Client: The target is a bacterial AMMECR1 domain-containing protein.

Target sequence: MEHPYVTLAREAIRRYLVTGTLLDVSERPDDRPAQGVFVSLHDRADGEGRLRGCVGSIVPSQAGLCAEIVHQAVNAATSDPRFSPIRADDIDDLEVTVYLLEPPVAVDGIDKLDPSRYGVIVESRTGRRALLLPAIPGIVTARQQVEIAKRKAFIGENEPVRLFRFEAEILN

Starting binder: NRFKNMTVKELRELYDKLMRAYKEGKSDKELVKLLLDFIEGLNNLKPNPSEEERKEIERMKKGAFYVMDRLFPYHPGFNPYYRQ

Folding the sequences together gives this model.
Amino acid sequence: MEHPYVTLAREAIRRYLVTGTLLDVSERPDDRPAQGVFVSLHDRADGEGRLRGCVGSIVPSQAGLCAEIVHQAVNAATSDPRFSPIRADDIDDLEVTVYLLEPPVAVDGIDKLDPSRYGVIVESRTGRRALLLPAIPGIVTARQQVEIAKRKAFIGENEPVRLFRFEAEILN
Amino acid sequence: NRFKNMTVKELRELYDKLMRAYKEGKSDKELVKLLLDFIEGLNNLKPNPSEEERKEIERMKKGAFYVMDRLFPYHPGFNPYYRQ
Repeated sequence: MEHPYVTLAREAIRRYLVTGTLLDVSERPDDRPAQGVFVSLHDRADGEGRLRGCVGSIVPSQAGLCAEIVHQAVNAATSDPRFSPIRADDIDDLEVTVYLLEPPVAVDGIDKLDPSRYGVIVESRTGRRALLLPAIPGIVTARQQVEIAKRKAFIGENEPVRLFRFEAEILN
Repeated sequence: NRFKNMTVKELRELYDKLMRAYKEGKSDKELVKLLLDFIEGLNNLKPNPSEEERKEIERMKKGAFYVMDRLFPYHPGFNPYYRQ
């Protein structure tokens, strides 16, 4: 059974692809205060698919959580430049994952990270930054997590970074 | 450590596995594993590569980055098209 916020994300994508308009969430009884949201789309619902979009923001831009989910779901489906926009015919075959982010907190060492529980943000002295979400299959150690994040940000292997961790509710 | 004292030839074998898996449509799960193998191999290369080896290493790093970029969230802080 799909989480109601995942169903919301899927329906937001469908609505937008069919009509070009954002789904209206002003009357949802299950809304919550706005928080950071990422939406991840894979091309197979069986968990064995390839990424088709993953976009979001640490800082919310919408008035409430449901509106943020709608906004980020549509962006993941249509505005990730690494991929072509999702086609309406493909929506029901997607694996849709919604991440609800707690605010990041600074940590003073890699021993405070845990890829199965926390996402990470790395930041170099020159302001280069990258984020990894928690619970990415294949990433098992904090050392792996930090190394991938540094490479995403073009930060050298031995270059010092500030570390931040965050929790996320992971909704399927 | 099966990656100790990596040669460029051995690194190429890891790279080719990653790129083949990517072209064949293998899952993100498998690609992340192969990417981490390549990165570990890269971190354990024998020192002092020749100029030709250095060029090949850089080519492989760019190809691996292309795959890596397509495995993980797009980070909005460094690309104005993805700021939210």

Consultant: All structures and binding effects discussed here are computed predictions, not measurements.

Client: What does Q84R do for the binder?

Consultant: It is predicted to be helpful and becomes the baseline. Neither glutamine nor arginine keeps a steady target contact at the binder's C-terminus, so the benefit may be indirect. Elsewhere, binder Tyr74 gains a backbone hydrogen bond with target Gly56, while binder Asp69 and Pro73 settle against target Arg82 and Leu132, respectively.

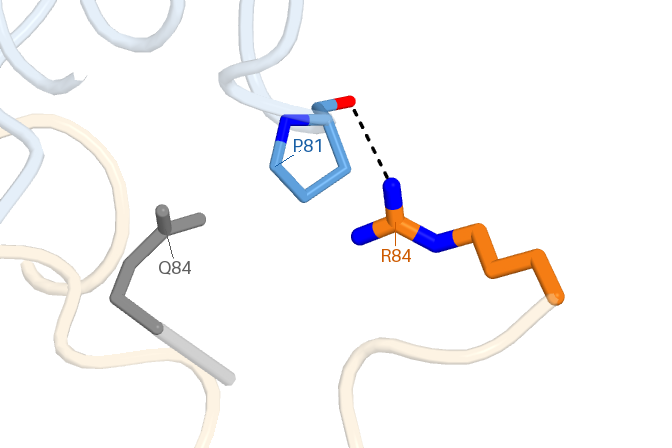
Q84R near target Pro81, with the old binder overlaid on the new pose, the old side chain gray, the new orange and target residues blue. Here and below, any dashes link polar atoms that lie close in one sampled model; the discussion ignores those that don't recur across predictions.

Client: And L36M+P73A?

Consultant: This pair is predicted to be helpful and carries forward. In binder helix 2, Met36 meets target Gln144 and Ile148 as leucine does. Binder loop residue Ala73 gives up target Cys54, Leu131 and Leu132 but keeps Phe38, Leu133 and a backbone hydrogen bond to Lys152. These contacts don't explain the gain, and neither swap can be credited alone.

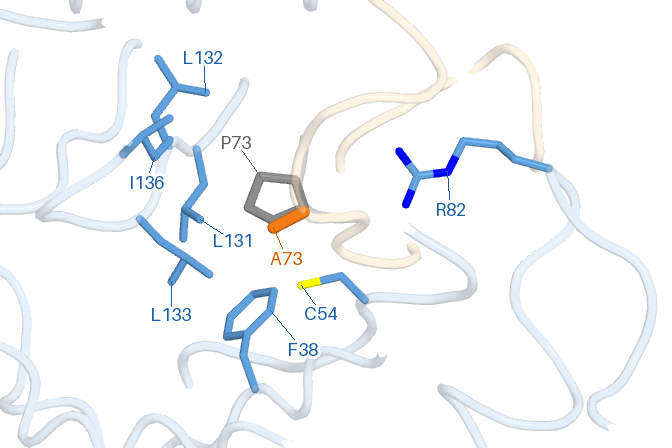
P73A among target Phe38, Cys54, Leu132 and Leu133.

Client: What about D28M+R84I?

Consultant: It is predicted to be harmless but no improvement, so the baseline stands. In binder helix 2, Met28 trades aspartate's hydrogen bonds with target His42, Gly49 and Leu51 for contact with Pro137. Binder Ile84 has no steady partner. New packing, including binder Val32 against target Ile139, may compensate.

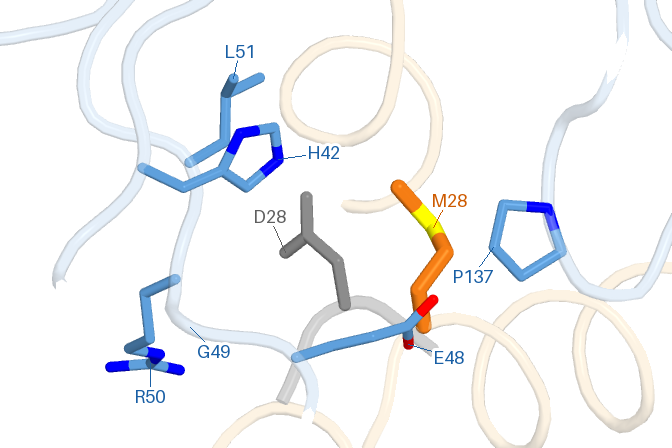
D28M with target His42, Gly49, Leu51 and Pro137.

Client: How does L31E+A73V+Y74M fare?

Consultant: It is predicted to be very harmful, leaving no reliable bound arrangement. In the baseline, binder Leu31 rests against target Arg50, binder Ala73 against target Phe38 and Leu133, and binder Tyr74 pairs its backbone with target Cys54 and Gly56. Branched valine or the lost aromatic ring might upset that loop, but the swaps cannot be separated.

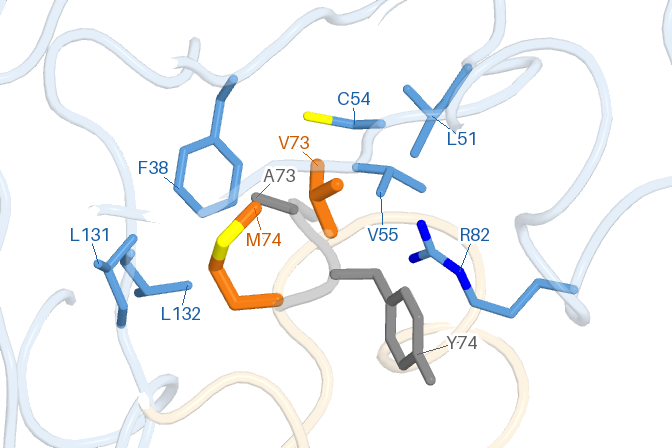
Y74M and A73V near target Phe38, Cys54 and Val55.

Client: And V32I+Y74R?

Consultant: This variant is also predicted to be very harmful, and its placement is uncertain. The binder's original Val32 lies against target Gly138, and its Tyr74 against target Val55 and Pro81. This variant and the previous one both remove Tyr74, suggesting, without proving, that its ring suits those nonpolar neighbours.

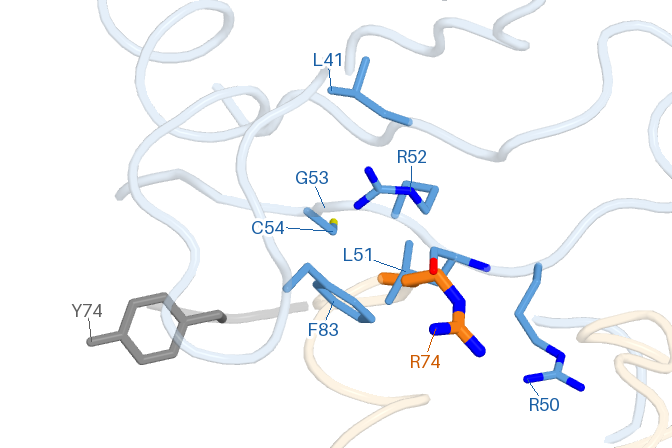
Y74R overlaid on the earlier design's pose, near target Leu51, Cys54 and Phe83.

Client: What happens with Y22F?

Consultant: The swap is predicted to be harmless, and the baseline stays. In binder helix 1, either residue leans on target Arg50 and hydrogen-bonds to it through the backbone, so the hydroxyl appears dispensable.

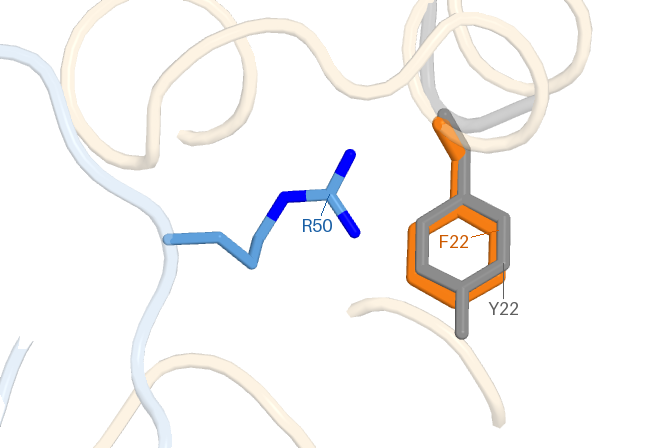
Y22F beside target Arg50.

Client: What about D28M+R70N?

Consultant: Together they are predicted to be strongly harmful. Binder Met28 again exchanges hydrogen bonds for contact with target Pro137. In binder helix 3, Arg70 lies against target Phe83, which the shorter Asn70 only grazes. Since D28M is tolerated alongside R84I, losing the long arginine is the likelier cause.

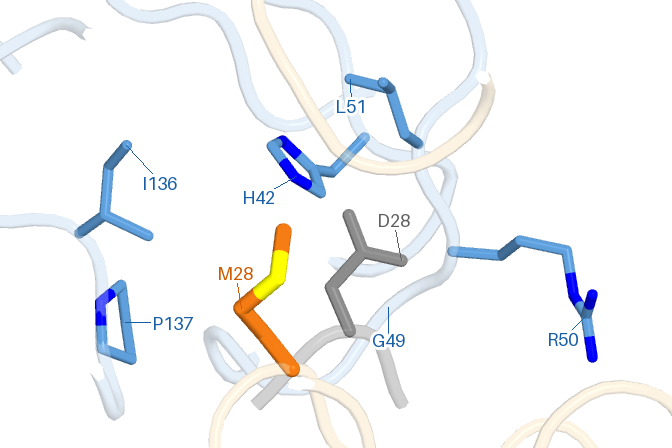
D28M with target His42, Arg50 and Pro137.

Client: And V32L+M68D+F72L?

Consultant: That combination is predicted to be very harmful, with no dependable pose. In the baseline, binder Val32 touches target Gly138, binder Met68 meets target Ile148, Arg151 and Lys152, and binder Phe72 nestles among target Leu132, Ile136, Ile139 and Ile148. Burying aspartate beside this hydrophobic patch could be costly, though no swap is isolated.

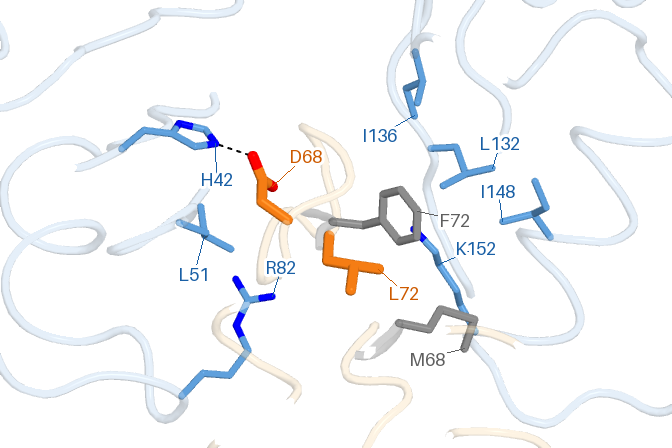
F72L and M68D near target Leu132, Ile136, Ile148 and Lys152.

Client: How about Y22W+L35V+R70D?

Consultant: It is predicted to be severely harmful. Binder Trp22 keeps its backbone hydrogen bond to target Arg50 but loses the packing, and binder Val35 loses a faint touch on target Ile148. Binder Asp70 leaves target Phe83, bonding through its backbone to target Arg82 instead. This fits a role for binder Arg70, although the other swaps may contribute.

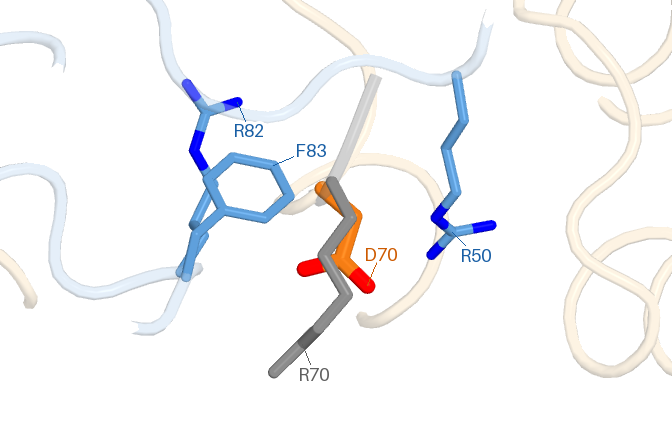
R70D with target Arg50, Arg82 and Phe83.

Client: What does D28E+F72Y do?

Consultant: Though conservative, the pair is predicted to be very harmful. Binder Glu28 holds on to target His42 but loses Gly49, Arg50 and Leu51. Binder Tyr72 keeps phenylalanine's contacts, yet brings a hydroxyl into hydrophobic surroundings, where shedding water may be costly. Either could be responsible.

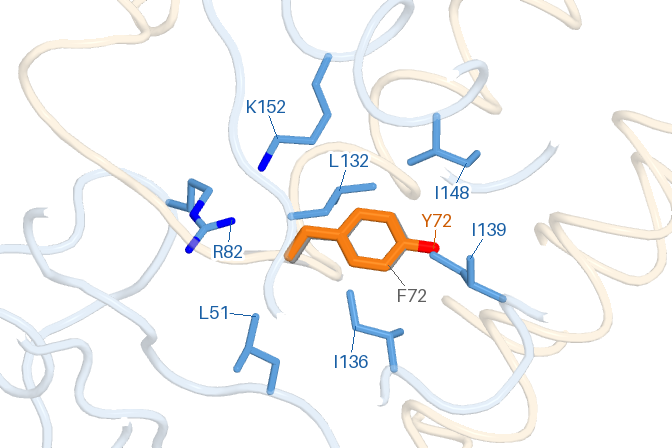
F72Y among target Leu132, Ile136, Ile139 and Ile148.

Client: And A21Q+R70G+F72E?

Consultant: This set is predicted to be highly harmful, and no convincing complex emerges. The binder's Ala21 only brushes target Arg50, so the other swaps look more suspect. Glycine removes the side chain resting on target Phe83 and may loosen binder helix 3, while glutamate offers a charge to the target's hydrophobic patch.

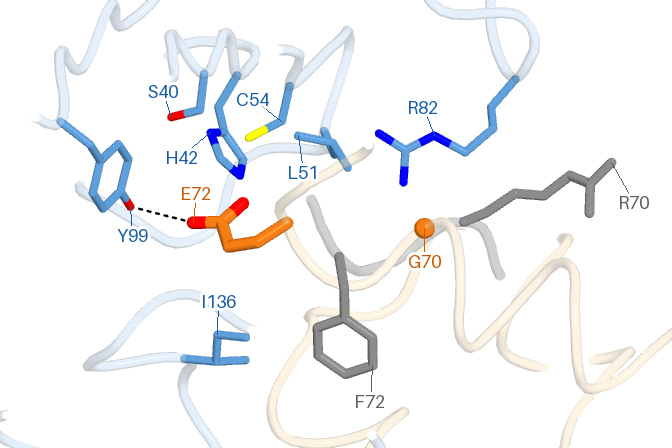
F72E and R70G near target Leu51, Arg82 and Ile136.

Client: What about F65A+Y82F?

Consultant: These are predicted to be harmless, leaving the baseline unchanged. Trimming Phe65 in binder helix 3 removes its contact with target Phe154, and binder Phe82 loses tyrosine's glancing touch on target Pro81. Neither contact seems essential.

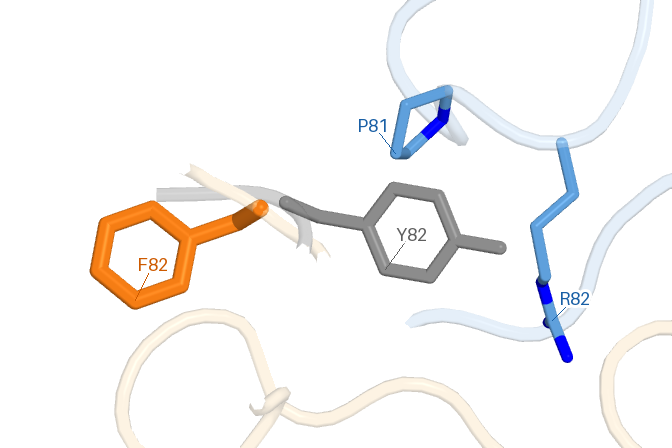
Y82F near target Pro81 and Arg82.

Client: How does M36L+I39Y+H75Q fare?

Consultant: It is predicted to be helpful and becomes the baseline. The restored binder Leu36 still meets target Gln144 and Ile148. Further along helix 2, the larger Tyr39 reaches target Ile148 as well as Arg151. In the binder's loop, Gln75 preserves histidine's hydrogen bonds to target Ser57 and the Ile58 backbone, with some packing shifting from Ile58 to Gly56. A closer fit at either site is plausible, but the credit belongs to the set.

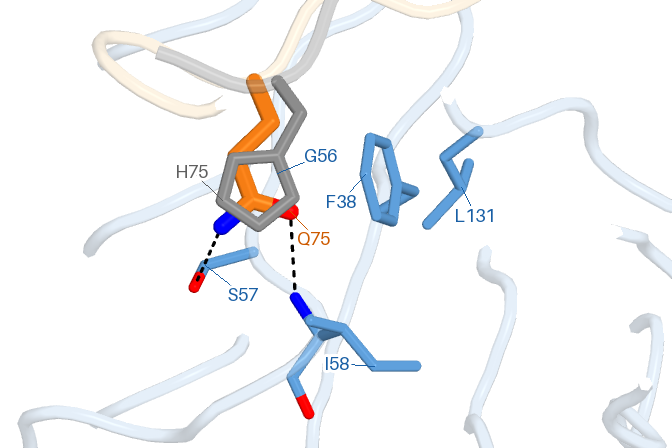
H75Q with target Phe38, Gly56, Ser57 and Ile58.

Client: And F78Y?

Consultant: Predicted to be harmless, it is not kept. Either ring in this binder loop lies against target Ile121, Arg129, Ala130 and Leu131. Tyrosine also reaches target Ile58, without evident benefit.

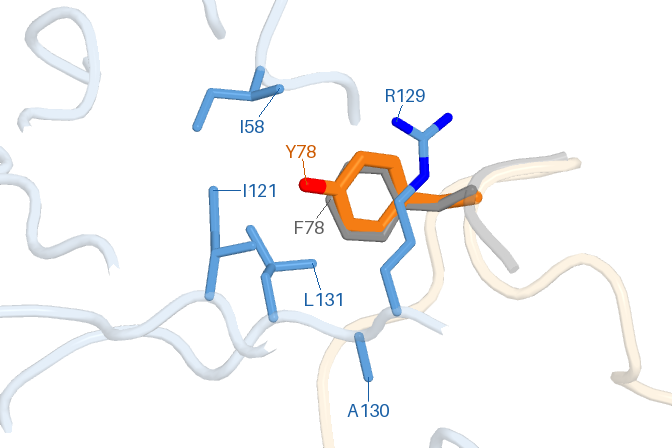
F78Y among target Ile58, Ile121, Arg129 and Leu131.

Client: What about D28Y+F72L+Q75E?

Consultant: The trio is predicted to be harmless, so the baseline holds. Binder Tyr28 replaces hydrogen bonds with packing against target His42, Ile136 and Pro137, and binder Glu75 keeps glutamine's contacts. Binder Leu72 loses target Ile136 and Ile139 but retains Leu132 and Ile148. Its tolerance here points toward M68D or V32L in the earlier F72L variant, though the background differs.

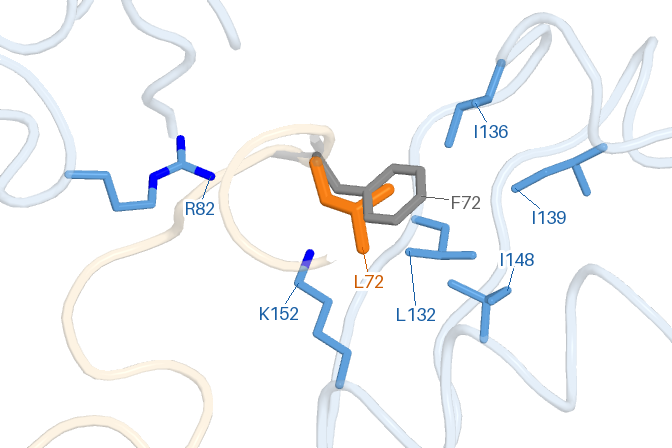
F72L among target Leu132, Ile136, Ile139 and Ile148.

Client: What does D69E change?

Consultant: It is predicted to be harmless and is not adopted. This binder helix 3 residue bonds to target Arg82 through its backbone, which may be why a longer side chain matters little. A new salt bridge between binder Asp28 and target Arg50 brings no clear gain.

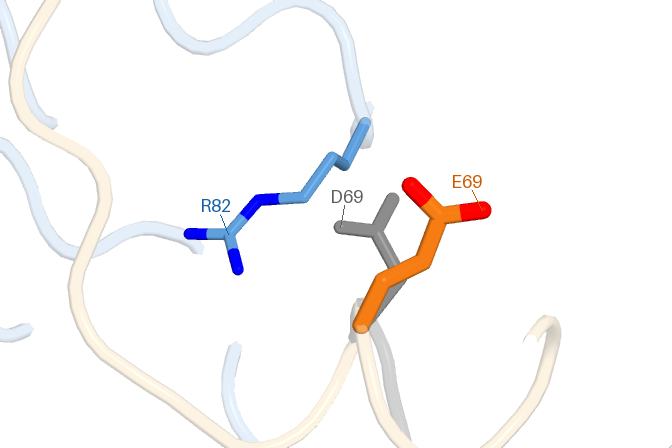
D69E beside target Arg82.

Client: And Y22F+A73R+R84Q?

Consultant: This variant is predicted to be very harmful. Binder Arg73 touches target Phe38 and Cys54 but loses Leu133 and the hydrogen bond to Lys152, while binder Tyr74 unpairs from target Gly56. Binder Phe22 only skims target Arg50, and binder Gln84 loses the baseline's contacts with target Pro81 and Arg82. Y22F alone is tolerated earlier, so crowding by Arg73 and undoing Q84R are the likelier causes.

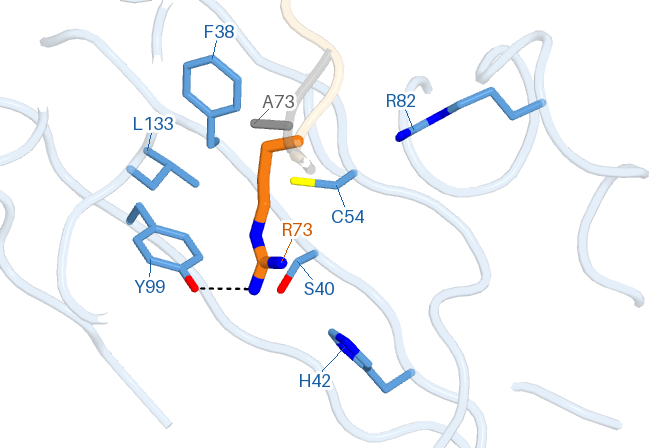
A73R near target Phe38, Cys54 and Leu133.

Client: Which design comes out best overall?

Consultant: The one carrying I39Y+P73A+H75Q+Q84R, predicted to be far better than the start, with a confidently modelled interface.

Its sequence: NRFKNMTVKELRELYDKLMRAYKEGKSDKELVKLLLDFYEGLNNLKPNPSEEERKEIERMKKGAFYVMDRLFAYQPGFNPYYRR

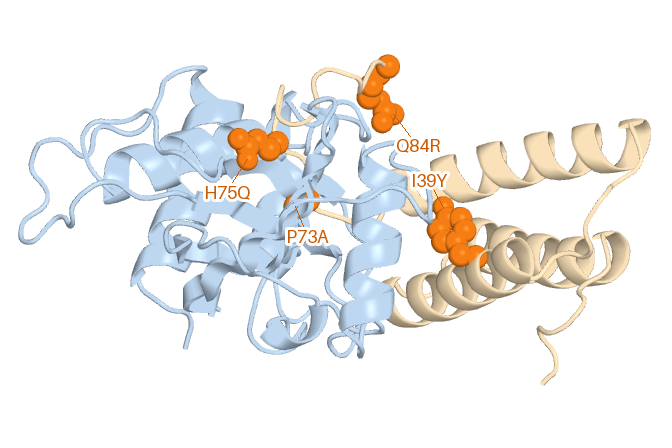
The final complex, with the target pale blue, the binder pale orange and side chains differing from the start as orange spheres.

Client: What does this target want from a binder?

Consultant: The predictions favor a hydrophobic residue at binder position 72, phenylalanine or, in one combination, leucine, against target Leu132 and Ile148. Binder Leu36, Tyr39 and Met68 cover the adjoining target helix. In the binder's loop, they favor small Ala73, aromatic Tyr74 with its backbone paired to the target strand, a hydrogen-bonding side chain at 75 and an aromatic ring at 78. Arginine is favored at binder position 70, against target Phe83, and at the binder's C-terminus.

Binder position 28 appears able to trade hydrogen bonds for packing, and positions 65, 69 and 82 tolerate the swaps tried. The predictions argue against acidic residues at binder positions 68 and 72, a hydroxyl at 72, bulk at 73, and replacing Arg70 or Tyr74, though each warning is inferred from combined swaps.